# Designing an antibody against a bacterial DUF302 protein

The target is a bacterial protein containing a DUF302 domain. Its site centres on a helix and the following loop, whose largely nonpolar surface is bordered by charged residues.

Target sequence: MEAQGLKSLESRYSVHQTMDRLEELLRGKGIKIFARFDQAAEALAVGIAMPPMELLIFGDPKTGSPLMIKYPSLAIDLPLKALAWESEEKKVYLSFNSTDYFVGRHHVAGEPFKPVEGLLAQAVDEEPGPAQAKGR

Starting antibody Fv: VH: QITLKESGPTLVKPTQTLTLTCTVSGFSLTGYYINWIRQPPGKALEWLGVIMGNDKAVYNAAFMSRLTITKDNSKNQVVLTMNNMDPVDTATYYCARGSDESSYFAFGYWGQGTLVTVSS VL: DIQMTQSPSSLSASVGDRVTITCKASQDISNRLAWYQQKPGKAPKLLIYDASNRFTGVPDRFSGSGYGTDFTFTISSLQPEDIATYFCQQYSIGPFTFGQGTKLEIK

Any effect on binding described here, like every structure, is predicted by computation rather than measured. HC and LC mark the antibody's heavy and light chains, each numbered sequentially. Every candidate is built from and compared with the parent, the best design up to that point.

## The target helix and its surroundings

What follows from M to L at position 52 of the HC, where the CDR-H2 methionine lies against target A40, A41 and L44?

Result: Predicted binding is weaker, and the parent stays. The candidate cannot be placed reliably on the target. Branched leucine may fit this helical surface less readily than flexible methionine.

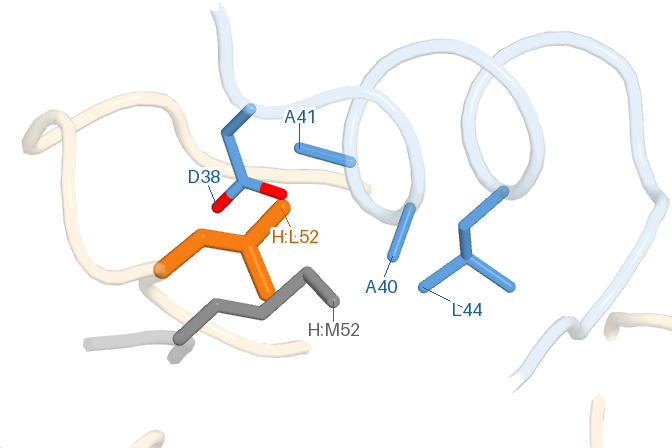
HC M to L at position 52, with the old side chain gray, the new one orange, and target D38, A40, A41 and L44 blue. Throughout, dashed lines are the polar contacts of just the one model drawn; some don't hold up in repeat predictions, and the text doesn't count them.

How does S to Q at HC position 28 fare with R to N at LC position 32? The serine grazes target Q17, and the arginine forms a salt bridge with target E88.

Result: The pair is predicted to impair binding and is dropped. No dependable binding geometry emerges. Losing the salt bridge is a plausible cost, but neither edit is tested alone.

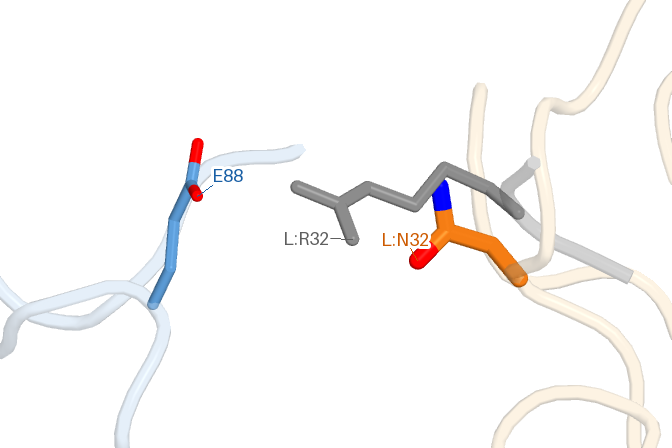
LC R to N at position 32, beside target E88.

What about K to F at HC position 56 with S to I at LC position 92? The lysine rests on target A41 and pairs with E42, while the serine shares a backbone hydrogen bond with target A49.

Result: This candidate is far inferior by the score, and its placement is uncertain. Phenylalanine cannot replace the charge pair, and isoleucine might crowd the backbone contact, so either could contribute.

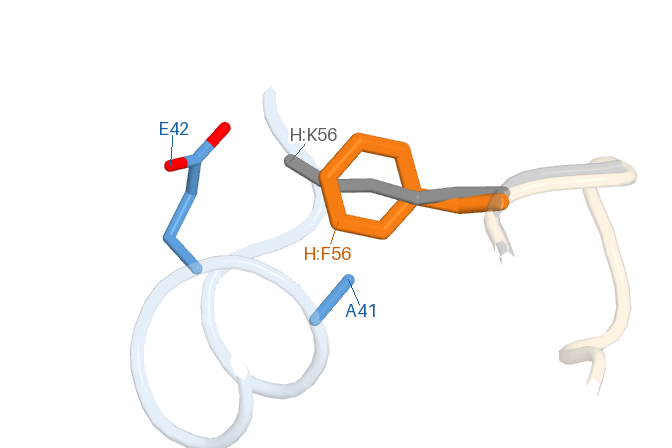
HC K to F at position 56, near target A41 and E42.

What happens with V to F at HC position 58 and R to I at LC position 32? The valine touches target L44, and the arginine pairs with target E88.

Result: Predicted binding is much weaker, so the parent remains. With no trustworthy model of the complex, crowding at the helix and loss of the salt bridge are only possible explanations.

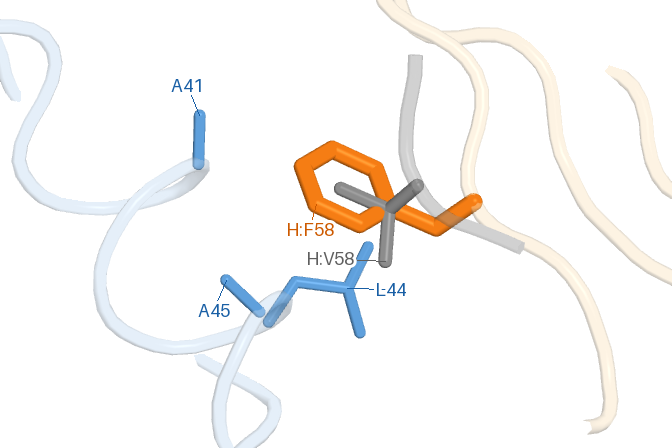
HC V to F at position 58, with target A41, L44 and A45.

## Around CDR-H3 and CDR-L3

How does the complex respond to Y to E at position 104 of the HC, where the CDR-H3 tyrosine leans on target P52?

Result: The edit is predicted to improve binding, and this candidate becomes the parent. Glutamate keeps the P52 contact but sits near target E86, another negative charge. These contacts do not explain the gain.

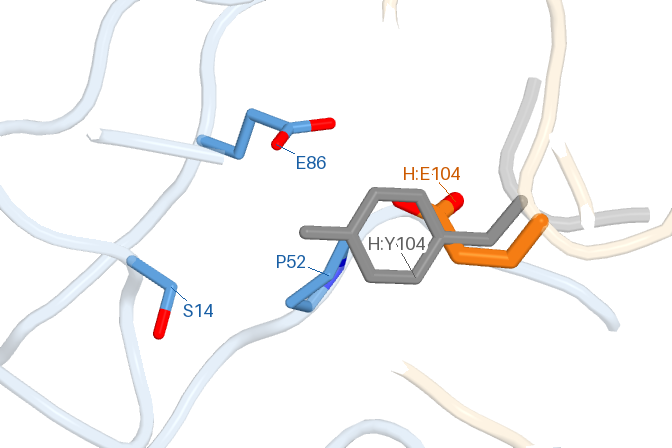
HC Y to E at position 104, among target S14, P52 and E86.

What does I to Y at position 93 of the LC do? This CDR-L3 isoleucine only brushes target G47.

Result: Predicted binding is about the same, and the edit is not kept. Tyrosine skims target G47 and I48, probably burying too little of its ring to matter.

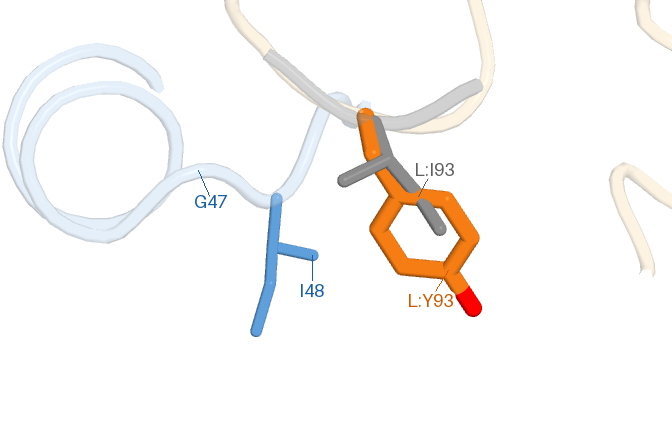
LC I to Y at position 93, beside target G47 and I48.

What comes of two HC edits, S to T at position 102 and E to R at position 104? The serine's backbone hydrogen-bonds to target K90, and the glutamate touches target P52 near E86.

Result: Together they are predicted to destabilize the complex greatly, and both are discarded. Arginine might seem a natural partner for E86, but there is no reliable structure to show such a pairing or explain the loss.

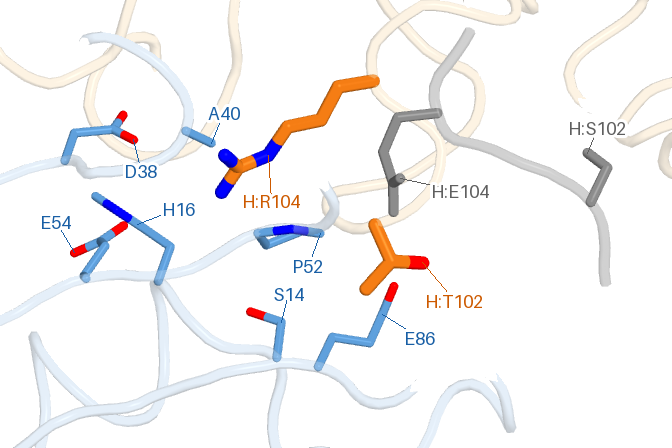
HC S to T at position 102 and E to R at position 104, with target residues including P52, E54 and E86.

How do V to Y at position 50 and F to Y at position 105 of the HC fare? The valine lightly touches target L44, and the phenylalanine packs against it.

Result: By the score, the candidate is far inferior. HC Y50 now meets L44, while HC Y105 contacts target A49 and hydrogen-bonds to the backbone of target M50. HC M52 leaves target A40, A41 and L44 for H16, HC Y33 bonds to target D38, and HC V58 reaches target A45. The added bulk and hydroxyls may disturb the nonpolar packing more than the new bonds repay.

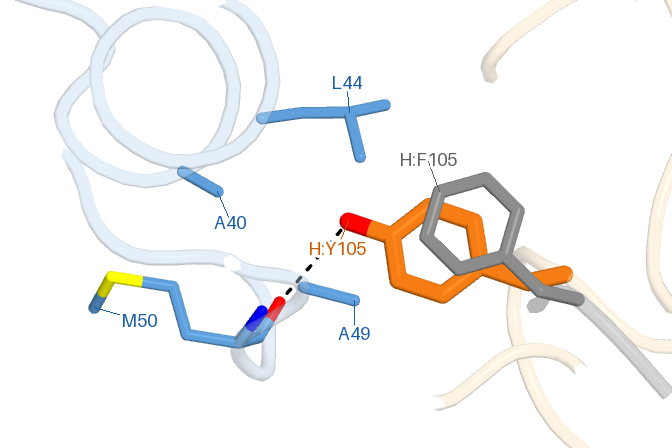
HC F to Y at position 105, with target A40, L44, A49 and M50.

What does S to T at position 102 of the HC do alone, given the serine's backbone bond to target K90?

Result: The candidate is level with the parent by the score, and serine stays. Threonine preserves the bond, as expected of a backbone contact. The earlier paired loss therefore seems to involve HC R104, alone or in combination with threonine.

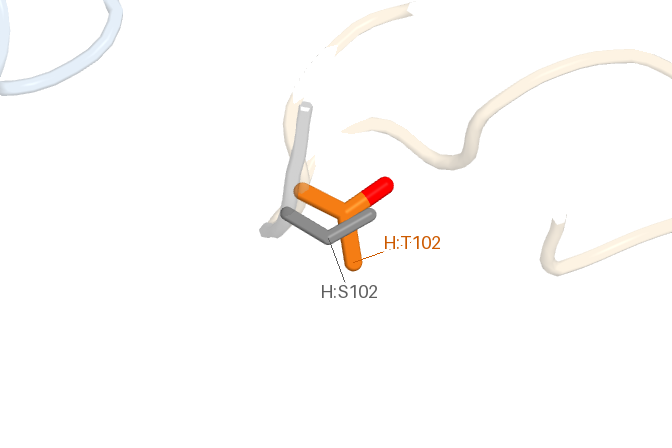
HC S to T at position 102, with no target residue near enough to be drawn.

And E to I at position 101 of the HC, where glutamate makes only glancing contact with target K90?

Result: The edit is predicted to impair binding and is left behind. Isoleucine touches K90 just as faintly. It may forfeit a longer-range charge attraction while exposing a greasy side chain to water.

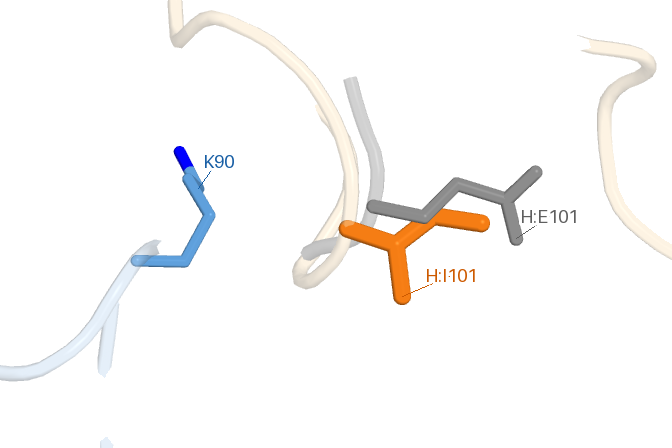
HC E to I at position 101, near target K90.

## The target's H16 region, loop and polar rim

What happens when G to Y at HC position 53, E to R at HC position 104 and I to Y at LC position 93 come together? The glycine's backbone bonds to target D38, the glutamate sits on target P52 near E86, and the isoleucine grazes target G47.

Result: Predicted binding is stronger, and all three edits pass into the new parent. The antibody shifts on the target: HC Y53 lies against H16, HC R104 holds P52 without the like-charge pairing, and LC Y93 settles on I48. HC V58 gains target A45, HC E101 meets target S14, and HC S102 bonds to target E86. Meanwhile, HC W47 and M52 lose target L44, and M52 also loses A40.

Neither HC R104 nor LC Y93 comes with a gain in earlier candidates, so HC Y53 may encourage a geometry that suits them. The credit still belongs to the set.

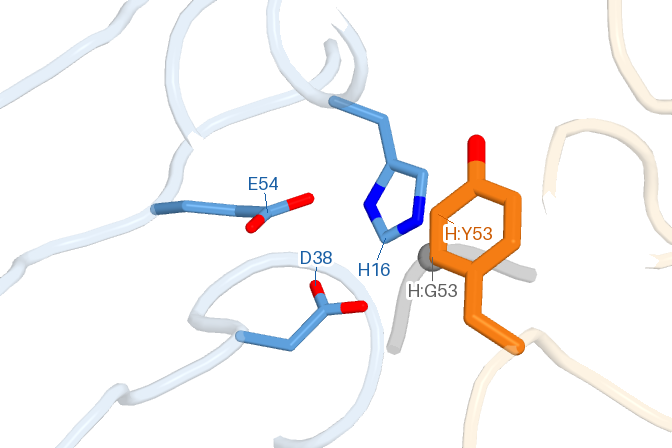
HC G to Y at position 53, with target H16, D38 and E54.

What is the effect of G to L at position 31 of the HC, where the CDR-H1 glycine just reaches target H16?

Result: Predicted binding is essentially unchanged, so glycine remains. Leucine rests against target Q17, but covering a polar residue at the edge probably offers little hydrophobic benefit.

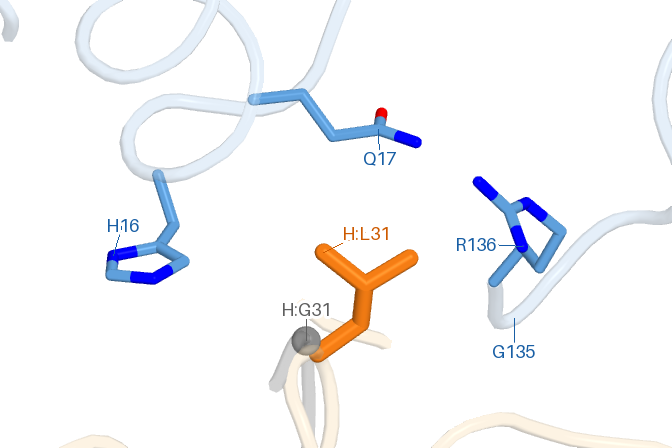
HC G to L at position 31, with target H16, Q17, G135 and R136.

How does a candidate fare with M to L at HC position 52, Y to G at HC position 53 and Y to R at LC position 93? The old residues contact target A41, H16 and I48, respectively.

Result: The combination is predicted to impair binding severely and is not kept. Leucine retains A41, but glycine makes no lasting contact, and arginine only skims target G47, I48 and A49. Losing the aromatic packing is a likely cause, though the edits cannot be separated.

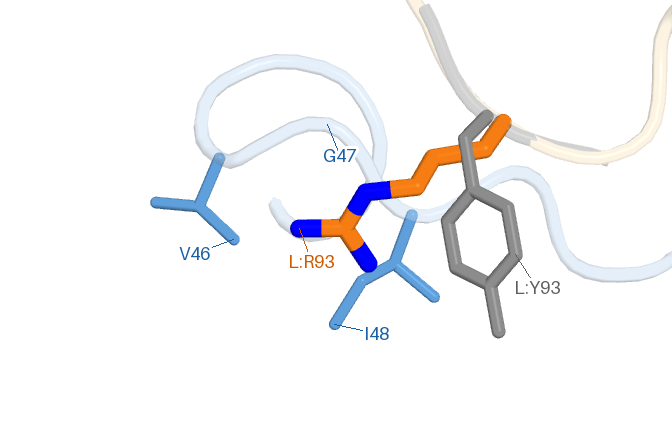
LC Y to R at position 93, beside target V46, G47 and I48.

What follows from K to R at HC position 56 with G to Q at LC position 94? The lysine forms a salt bridge with target E42, and the glycine bonds backbone to backbone with target G47.

Result: The pair is predicted to stabilize the complex and is carried forward. Arginine maintains the salt bridge. Glutamine keeps the G47 bond, packs against target L44 and G47, and hydrogen-bonds to the L44 backbone. HC F105 gains target A49 as LC F96 loses L44. Glutamine may help by satisfying exposed backbone near the helix end, although arginine could also contribute.

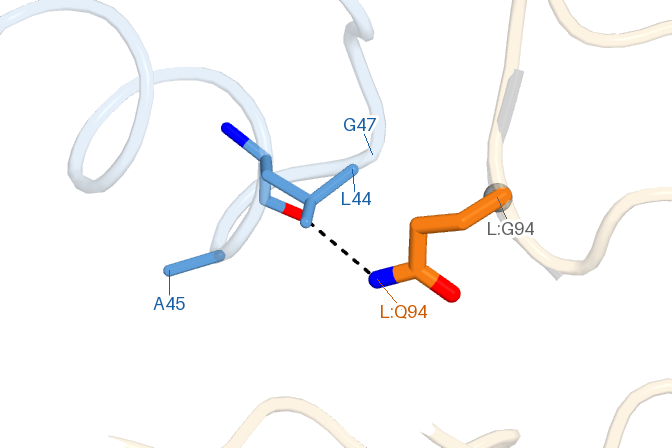
LC G to Q at position 94, with target L44, A45 and G47.

What about S to P at HC position 102 with Y to E at LC position 91? The serine now hydrogen-bonds to target E86, and the tyrosine brushes target A49.

Result: Predicted binding is far weaker, and the parent stands. Proline loses the bond and only grazes target E86 and K90, while glutamate has scant contact with A49. HC Y33 gains a bond to target D38 and LC F96 regains target L44, but these apparently cannot offset a missing donor, a stiffer loop or a charge beside nonpolar surface.

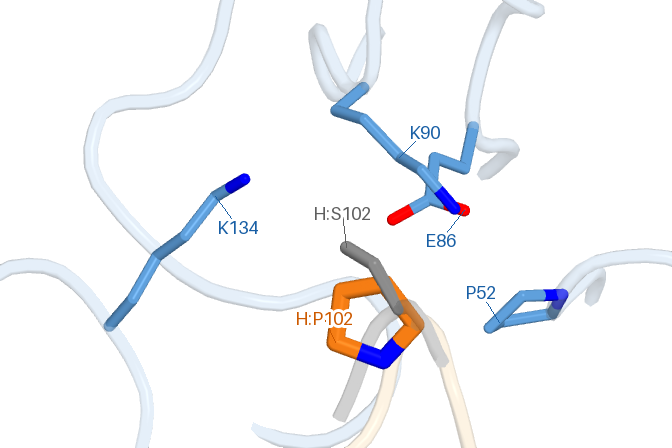
HC S to P at position 102, with target P52, E86, K90 and K134.

How does Y to K at position 53 of the HC turn out, where the tyrosine lies against target H16?

Result: The candidate is far inferior by the score, so tyrosine stays. Lysine still contacts H16 and adds a salt bridge with target E54. A broad ring probably suits the histidine better, and the new charge pair may not repay the cost of shedding water.

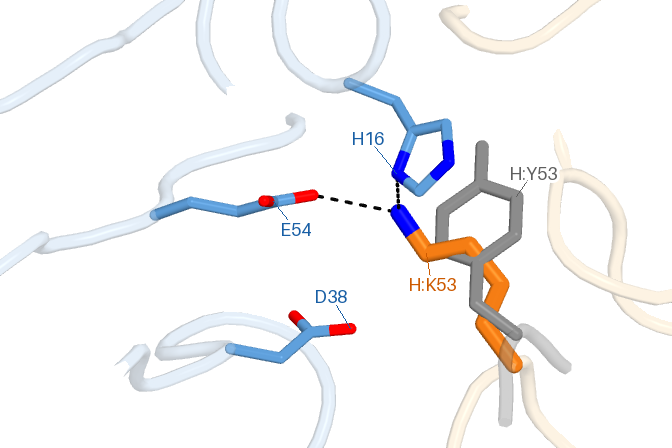
HC Y to K at position 53, with target H16, D38 and E54.

## The whole interface

The best design carries HC Y53, R56 and R104 with LC Y93 and Q94, and its predicted binding is much stronger than that of the starting antibody.

Final sequence: VH: QITLKESGPTLVKPTQTLTLTCTVSGFSLTGYYINWIRQPPGKALEWLGVIMYNDRAVYNAAFMSRLTITKDNSKNQVVLTMNNMDPVDTATYYCARGSDESSRFAFGYWGQGTLVTVSS VL: DIQMTQSPSSLSASVGDRVTITCKASQDISNRLAWYQQKPGKAPKLLIYDASNRFTGVPDRFSGSGYGTDFTFTISSLQPEDIATYFCQQYSYQPFTFGQGTKLEIK

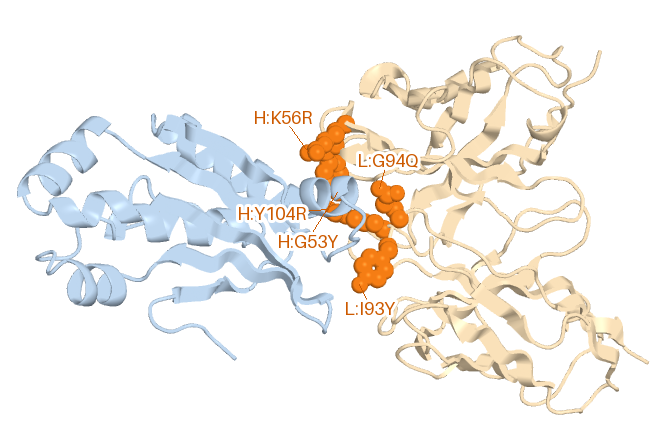
The final complex, with the target pale blue, the antibody pale orange and side chains that differ from the start as orange spheres.

The predictions favor nonpolar cover for the target's helix and loop: HC M52 on A41, HC V58 on L44 and A45, HC F105 on L44 and A49, and LC F96 on A49. Backbone bonds from LC S92 and Q94 to target A49 and G47 hold the loop, with glutamine also reaching the L44 backbone. An aromatic ring is favored at HC 53, against target H16. LC Y93 on target I48 and HC R104 on target P52 are favored only as part of a set with that ring.

At the rim, the preferred model has polar partners: HC R56 for target E42, HC E101 for S14, HC S102 for E86, and LC D50 for K90, although the positive LC R32 also lies near that lysine.

The predictions disfavor lysine at HC 53 and, in the parents tested, leucine at HC 52 and isoleucine at HC 101. With less certainty about individual edits, they also argue against extra aromatic bulk around target L44, proline at HC 102 and removal of salt bridges. An added contact is not enough on this target, so each edit needs judging together with its neighbours.